A phenylalanine on a β-strand is the most distinctive feature of the site studied here. It belongs to a RelE/ParE family toxin of a type II toxin-antitoxin system, from Carbonactinospora thermoautotrophica; the chain shown may be only one domain. The binder is a nanobody, and residues are numbered straight along each chain.

Target sequence: MAYRIIFDPYADAVRKTLPLAAKVALRALLAALARDPTVVGRSVGGNPFHRSASFGKHGLVFYFDDMRQTITIKEIIWAK

Starting nanobody: QVKLQQSGGGLVQPGGSLRLSCAASESIFNVYSVGWYRQAPGNQRELVATIYGHSITDYADSVKGRFTISRDNAKNTVYLQMNNLEPGDTAVYYCNLKLLGPGRGFDDYWGQGTQVTVSS

A model of the two together, with the target as the first chain:
């Protein structure tokens, strides 16, 4: 069963401003997270609910996994 | 290369407060994490507090409720507010930045260290 992806307002605003290459790479990451978040990201500071994952050449996403098939995107960073 | 300049340490009585500052030579908006570590003589450097991304904070158990990490992106500065200081908080404090490096590794940058001494 696919995970539901939700964006916090701040992350959603950042998503809309990304360059095309970043948006394409982010879309691929989000699809992978929706299928199986356990194979793509890593825990932040050892906390199983707070996670991060890379996308594209310069991208980093911080997200919350509520362990009930919902992923909330908290922050999107594109370093260049 | 990011350069980190620390300030704000010193000598304080038990129960007192200090605020440490760490100014970066470049924007800290897009960093993976900012944090503070400390090292007492004869001990290994230990994590005190970290912000991952924008808002995800983590603290060592020994400082929870007493210390607060914060950042000011406009000033490219990270702070550590230390309240109710105890002699056991005596150490050299180091700020740290982690940036995404080539190939998805992290580049670590460290400040020069600031002495904090808590003594009557």
């Amino acid at each position: 069963m696919a995970y539901r992806i939700i964006f916090d307002p701040y992350a959603d605003a950042v998503r809309k401003t990304l360059p095309l290459a970043a948006k394409v790479a982010l879309r691929a990451l989000l699809a992978a997270l929706a299928r199986d978040p356990t194979v793509v990201g890593r825990s932040v500071g050892g906390n199983p609910f707070h996670r991060s994952a890379s996308f594209g050449k310069h991208g980093l996403v911080f997200y919350f996994d509520d362990m009930r098939q919902t992923i909330t995107i908290k922050e999107i960073i594109w370093a260049k | 290369q990011v350069k980190l300049q620390q300030s704000g340490g010193g000598l304080v009585q038990p129960g007192g407060s200090l605020r440490l500052s760490c100014a970066a030579s470049e924007s800290i908006f897009n960093v993976y994490s900012v944090g503070w570590y400390r090292q007492a003589p004869g001990n290994q450097r230990e994590l005190v507090a970290t912000i991952y991304g924008h808002s995800i904070t983590d603290y060592a158990d020994s400082v929870k409720g007493r210390f607060t990490i914060s950042r000011d992106n406009a000033k490219n500065t990270v702070y550590l507010q230390m309240n109710n200081l105890e002699p056991g908080d005596t150490a050299v404090y180091y700020c740290n930045l982690k940036l995404l490096g080539p190939g998805r590794g992290f580049d670590d940058y460290w400040g020069q260290g600031t002495q904090v001494t808590v003594s009557s």

The phenylalanine is Phe62 of the target. Nonpolar Leu60 and Ile77 also lie on strands of the site, as does acidic Glu75, while Ala79 sits in a loop. A binder therefore meets a greasy surface with a charge beside it. Every structure and outcome below is computed; none has been measured.

### Design 1: G53S and D58G

In a hypothetical where the incumbent, here the starting nanobody, acquires G53S and D58G, which direction would predicted binding move? Both positions are in CDR2. The incumbent's modelled placement is too uncertain to say what either residue touches.

Result: Downward, most likely. The incumbent stays. The new placement is equally uncertain, so contacts cannot explain the loss. The edits do add a side chain at 53 and remove a negative charge at 58.

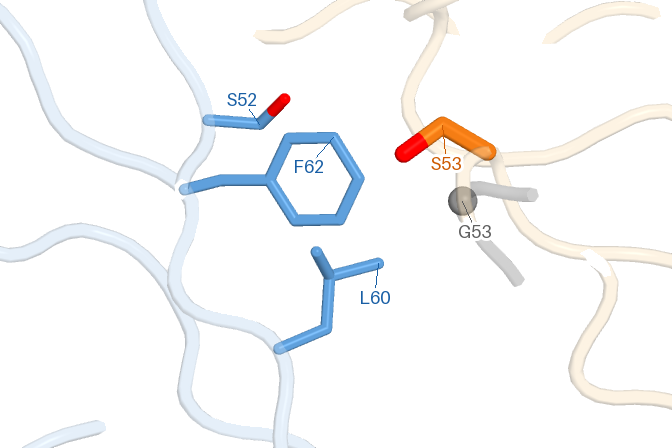
Close-up of G53S, with the old side chain gray, the new one orange, and target residues Ser52, Leu60 and Phe62 blue. Throughout, dashed lines are the polar contacts of just the one model drawn; the text counts only contacts that most of the models share.

### Design 2: G53Y, H54K and S55Y

Are G53Y, H54K and S55Y together likely to be harmful to binding? They rewrite three neighbors in CDR2 of the same incumbent, whose contacts there remain unknown.

Result: Yes, likely harmful; predicted binding is worse, and the incumbent stays. No reliable contacts emerge. Two bulky tyrosines in a row may simply be hard to accommodate.

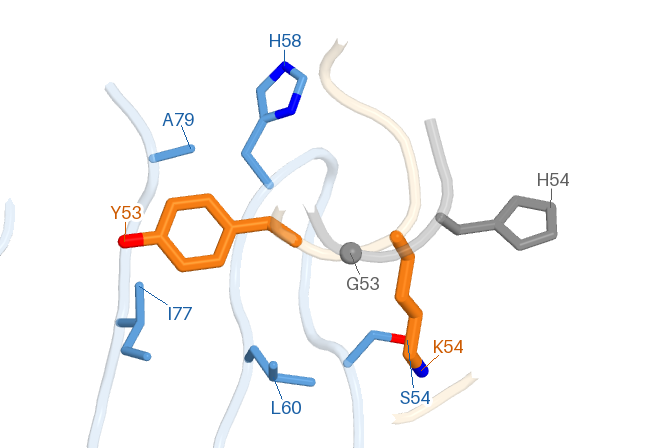
Close-up of G53Y and H54K, with target residues Ser54, His58, Leu60, Ile77 and Ala79.

### Design 3: V31M, Y52M and L100F

What's the binding verdict on V31M, Y52M and L100F? One edit falls in each CDR, and the incumbent's pose still gives no dependable contacts for the old residues.

Result: Unfavorable: weaker predicted binding. The incumbent stays. The edits trade one aromatic ring away at 52 and add another at 100, but without a trustworthy pose the cause stays open.

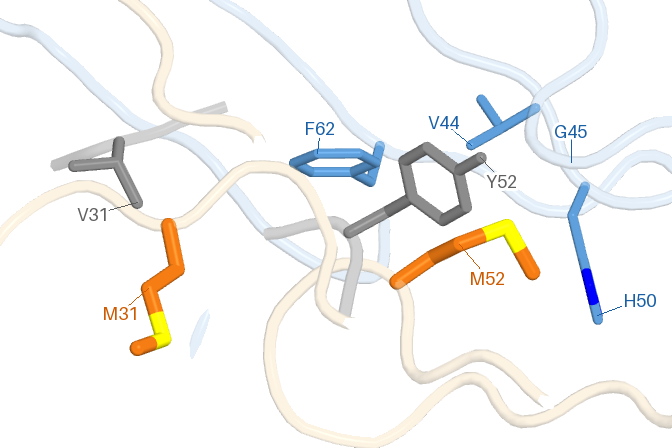
Close-up of Y52M and V31M, with target residues Val44, Gly45, His50 and Phe62.

### Design 4: Y32H, G53K and F106K

How would Y32H, G53K and F106K change the interaction with the target? They sit in CDR1, CDR2 and CDR3 respectively, and what Tyr32, Gly53 and Phe106 touch is not yet resolved.

Result: They would weaken it, by prediction, so the incumbent stays. The new interface is unresolved too. Two lysines add positive charge that a largely nonpolar site may not repay.

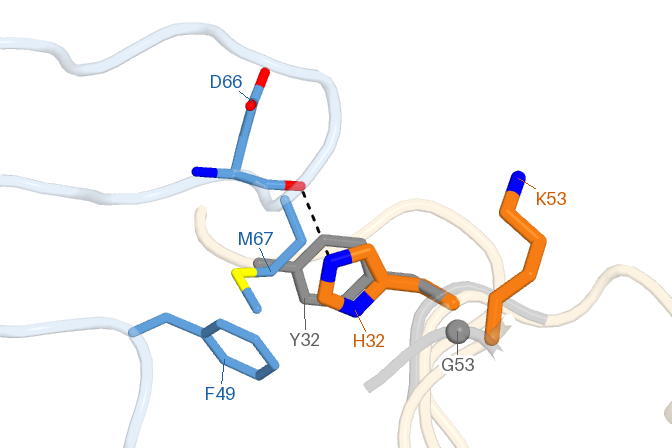
Close-up of Y32H and G53K, with target residues Phe49, Asp66 and Met67.

### Design 5: Y52G and L100V

Tell me whether Y52G and L100V affect how the binder binds the target. The first removes a whole side chain in CDR2; the second trims one in CDR3. The old contacts are again uncertain.

Result: They seem to: predicted binding weakens, and the incumbent stays. No new contact can be trusted. Both edits shrink nonpolar surface, which plausibly costs something here.

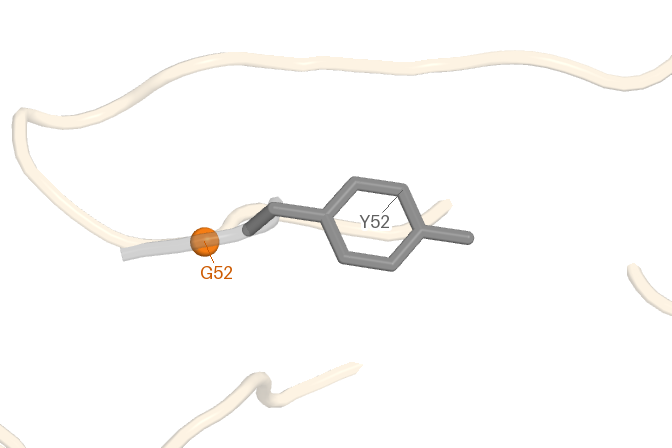
Close-up of Y52G, with no target residue close enough to be drawn.

### Design 6: N30S and G105D

In a hypothetical where the incumbent acquires N30S in CDR1 and G105D in CDR3, which direction would binding move? Neither old residue has a dependable contact.

Result: Upward, most likely. This design becomes the incumbent. In its model, Ser30 rests against the target's Ala79, while Asp105 holds no lasting contact. A small polar side chain may suit the space beside small Ala79, though the two edits are not separated.

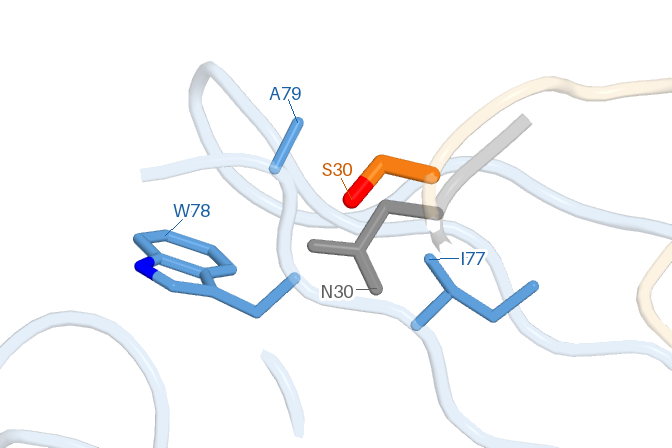
Close-up of N30S, with target residues Ile77, Trp78 and Ala79.

### Design 7: Y32K, I56P and D58R

Are Y32K, I56P and D58R likely to be harmful to binding? In the new incumbent, Tyr32 lies against the target's Ser52 and Phe62 and hydrogen-bonds to Ser52. Ile56 sits on Phe62, and Asp58 grazes Gly45.

Result: Yes, likely harmful, and by a wide margin. The incumbent stays, and the interface is no longer confidently placed. Lysine has no aromatic ring to set against Phe62, a likely part of the loss.

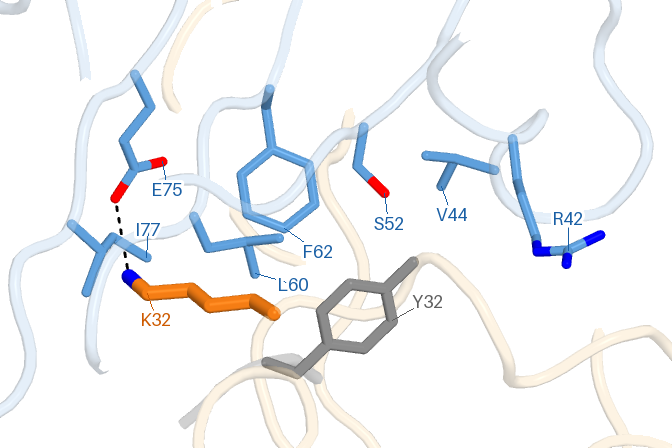
Close-up of Y32K, with target residues Arg42, Val44, Ser52, Leu60, Phe62, Glu75 and Ile77.

### Design 8: V31I, H54Y and F106R

What's the binding verdict on V31I, H54Y and F106R? Val31 has no lasting target contact. His54 hydrogen-bonds to Glu75 through its backbone, and Phe106 grazes the target's Arg42.

Result: Unfavorable: much weaker predicted binding. The incumbent stays, and the new contacts are unresolved. Placing an arginine near Arg42 would bring like charges together, which may contribute.

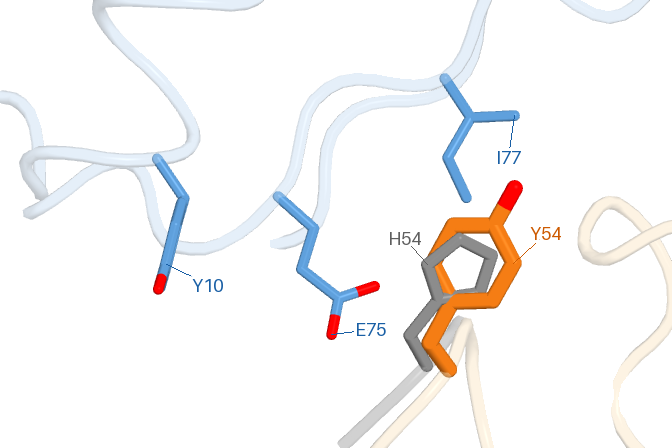
Close-up of H54Y, with target residues Tyr10, Glu75 and Ile77.

### Design 9: V31I, D58V and L100I

How would V31I, D58V and L100I change the interaction with the target? Val31 holds nothing steadily, Asp58 only grazes Gly45, and Leu100 only grazes Leu60.

Result: They would weaken it, by prediction, and the incumbent stays. No confident contacts replace the old ones. Such light contacts do not explain the drop, and the edits cannot be told apart.

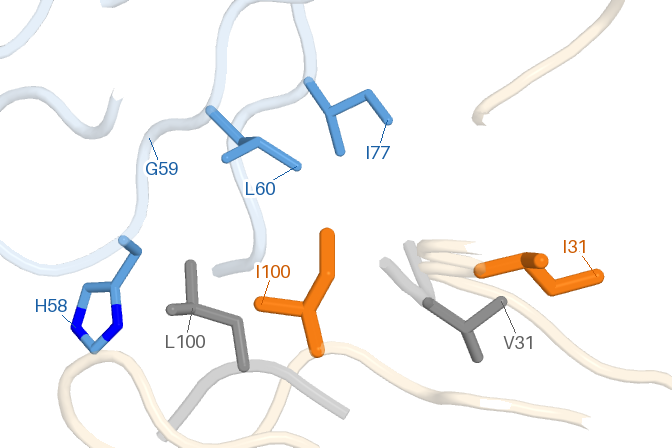
Close-up of L100I and V31I, with target residues His58, Gly59, Leu60 and Ile77.

### Design 10: S30T, Y32R and L100F

Tell me whether S30T, Y32R and L100F affect how the binder binds the target. Ser30 rests on Ala79, Tyr32 lies on Ser52 and Phe62 with a hydrogen bond to Ser52, and Leu100 lightly meets Leu60.

Result: They seem to: predicted binding weakens. The incumbent stays, with no dependable pose for the variant. As with lysine at 32, arginine offers Phe62 no aromatic partner, a plausible cost.

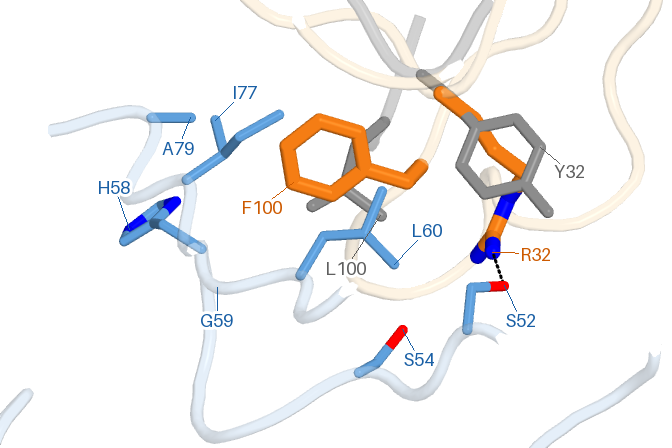
Close-up of Y32R and L100F, with target residues Ser52, Ser54, His58, Gly59, Leu60, Ile77 and Ala79.

### Design 11: Y52I, S55K and P102S

In a hypothetical where the incumbent acquires Y52I, S55K and P102S, which direction would binding move? Tyr52 covers Val44, Gly45 and Phe62 and hydrogen-bonds to Gly45's backbone. Ser55 hydrogen-bonds to Glu75 through both backbone and side chain. Pro102 has no lasting contact.

Result: Downward, most likely, and far. The incumbent stays, and the contacts can no longer be placed. Isoleucine is nonpolar but lacks the aromatic ring that faced Phe62, which may matter.

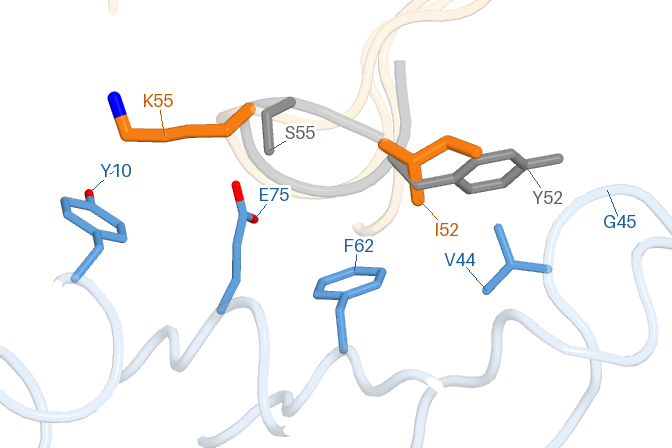
Close-up of Y52I and S55K, with target residues Tyr10, Val44, Gly45, Phe62 and Glu75.

### Design 12: S30G, G53Q and S55I

Are S30G, G53Q and S55I likely to be harmful to binding? Ser30 rests on Ala79, Gly53 skims Phe62, Glu75 and Ile77, and Ser55 hydrogen-bonds to Glu75 by backbone and side chain.

Result: Yes, likely very harmful, so the incumbent stays. The variant has no reliable interface. Isoleucine's side chain cannot hydrogen-bond to Glu75, one likely cost among three edits.

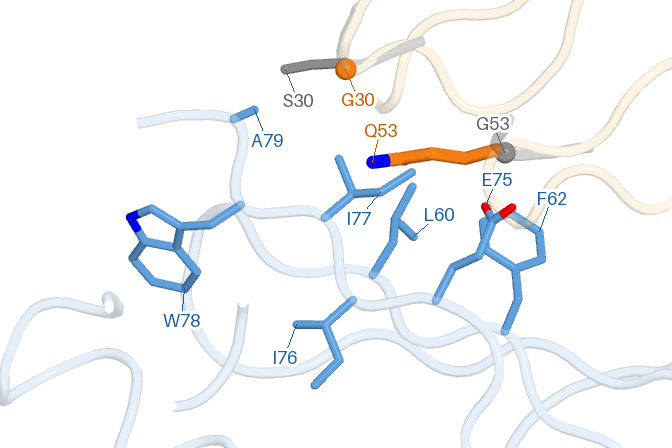
Close-up of G53Q and S30G, with target residues Leu60, Phe62, Glu75, Ile76, Ile77, Trp78 and Ala79.

### Design 13: I28N, S30N and R104L

What's the binding verdict on I28N, S30N and R104L? Ile28 and Arg104 have no lasting target contact; Ser30 rests on Ala79. The second edit restores the starting residue at 30.

Result: Favorable: much stronger predicted binding. This design becomes the incumbent. Asn30 now reaches Ile77 as well as Ala79, and Leu104 settles on His58 and Gly59; Asn28 stays free. The pose shifts, bringing His54 to Tyr10, Ile56 to Lys74 and Leu100 to Ile77, while Tyr32 loses its hydrogen bond to Ser52. Nonpolar Leu104 probably helps where charged Arg104 found no partner, but the gain belongs to the set.

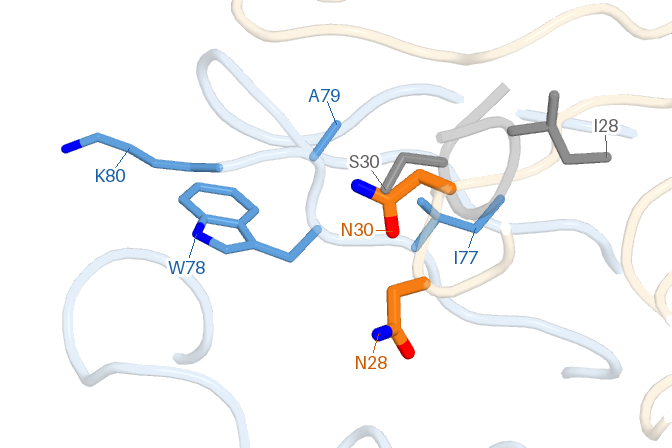
Close-up of S30N and I28N, with target residues Ile77, Trp78, Ala79 and Lys80.

### Design 14: Y52F, T57I and F106V

How would Y52F, T57I and F106V change the interaction with the target? Tyr52 lies on Val44 and Phe62 and hydrogen-bonds to Gly45's backbone. Thr57 skims His50, and Phe106 has no lasting contact.

Result: They would strengthen it, by prediction, and this design becomes the incumbent. Phe52 covers Val44, Gly45 and Phe62 without the hydrogen bond. Ile57 still only skims His50, Val106 touches nothing steadily, and Gly103 loses a backbone hydrogen bond to His58. Keeping the ring while shedding a polar hydroxyl plausibly suits this nonpolar patch, though no edit is isolated.

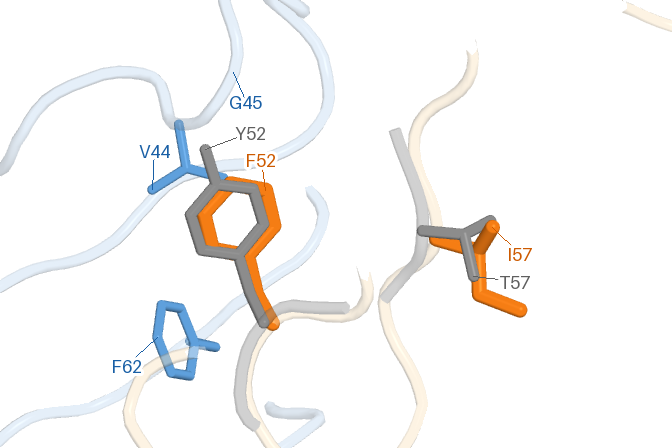
Close-up of Y52F and T57I, with target residues Val44, Gly45 and Phe62.

### Design 15: V31I and G101L

Tell me whether V31I and G101L affect how the binder binds the target. Val31 grazes Ile77, and Gly101 grazes Ala79.

Result: They seem to: predicted binding weakens greatly. The incumbent stays, and the variant's interface is unresolved. Leucine gives up glycine's backbone freedom in CDR3, which may disturb the loop.

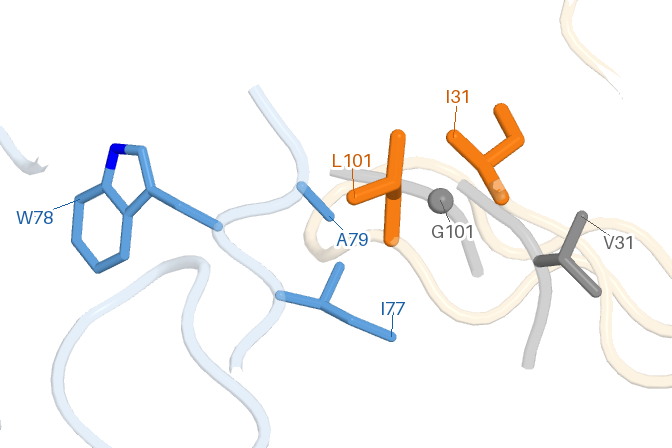
Close-up of G101L and V31I, with target residues Ile77, Trp78 and Ala79.

### Design 16: G101L, G103S and D107Y

In a hypothetical where the incumbent acquires G101L, G103S and D107Y, all in CDR3, which direction would binding move? Gly101 skims Ala79; Gly103 and Asp107 have no lasting contact.

Result: Downward, most likely, and by a wide margin. The incumbent stays. Leu101 still skims Ala79, the other two new residues remain free, and Asp58 even gains a hydrogen bond to Asn47. The contacts do not explain this loss.

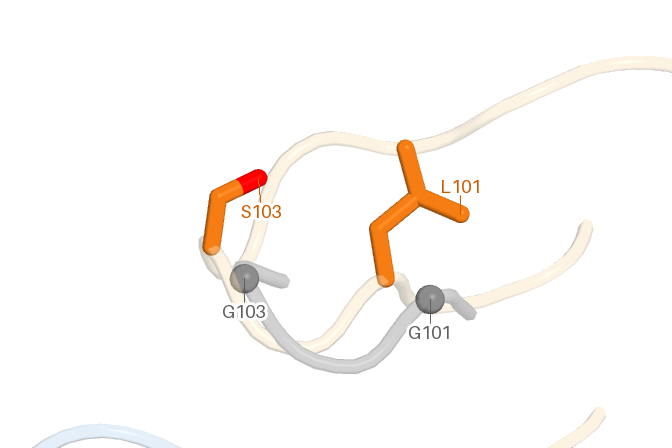
Close-up of G101L and G103S, with no target residue close enough to be drawn.

### Design 17: V31I, F52W and P102K

Are V31I, F52W and P102K likely to be harmful to binding? Val31 skims Ile77, Phe52 covers Val44, Gly45 and Phe62, and Pro102 hydrogen-bonds to His58 through its backbone.

Result: Yes, likely very harmful, and the incumbent stays. No confident contacts remain. Tryptophan is aromatic but larger than phenylalanine, so crowding at 52 is one possible cause.

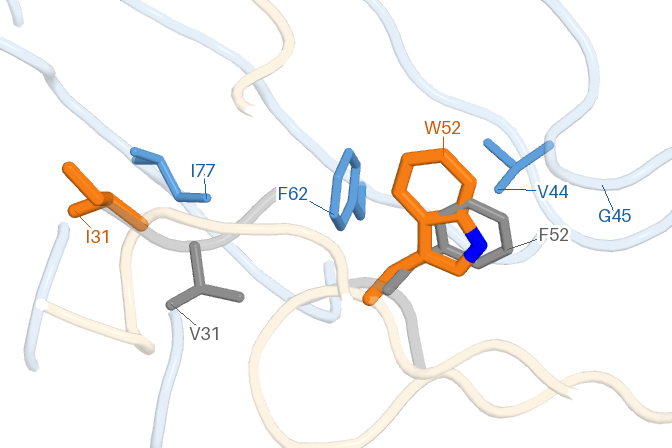
Close-up of F52W and V31I, with target residues Val44, Gly45, Phe62 and Ile77.

### The final design

The best design overall is the one that introduced Y52F, T57I and F106V. It is predicted to bind far better than the start, through an interface modelled with moderate confidence.

Final nanobody: QVKLQQSGGGLVQPGGSLRLSCAASESNFNVYSVGWYRQAPGNQRELVATIFGHSIIDYADSVKGRFTISRDNAKNTVYLQMNNLEPGDTAVYYCNLKLLGPGLDVDDYWGQGTQVTVSS

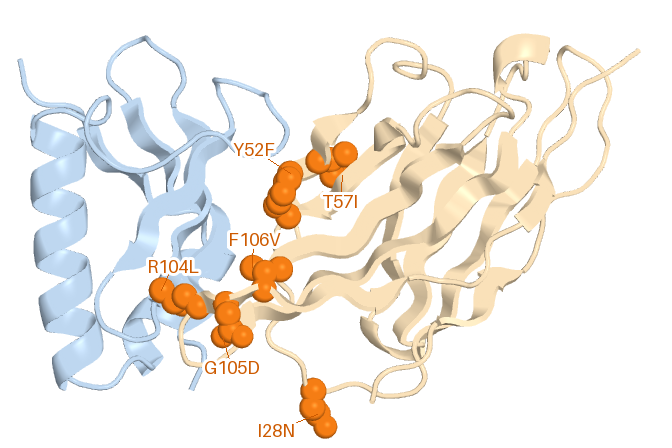
The whole final complex, with the target pale blue, the binder pale orange, and side chains that differ from the start as orange spheres.

### What this target wants from a binder

The predictions favor an aromatic core on Phe62. Binder position 52 carries it best as phenylalanine, also covering Val44 and Gly45; methionine, glycine, isoleucine and tryptophan all appear in losing sets. Tyr32 adds a second ring over Leu60 and Phe62, and histidine, lysine and arginine there all accompany losses.

Around that core, nonpolar side chains are favored: Ile56 on His50, Phe62 and Lys74, Leu100 on Leu60, Ile77 and Ala79, and Leu104 on His58 and Gly59. At 30, asparagine suits Ile77 and Ala79. His54 answers Glu75 with side-chain and backbone hydrogen bonds, and Pro102 offers its backbone to His58.

The predictions advise against filling Gly53 or Gly101, enlarging Val31, replacing Asp58, or scattering lysine and arginine across the loops. These cautions are tentative, because every edit was tried in company.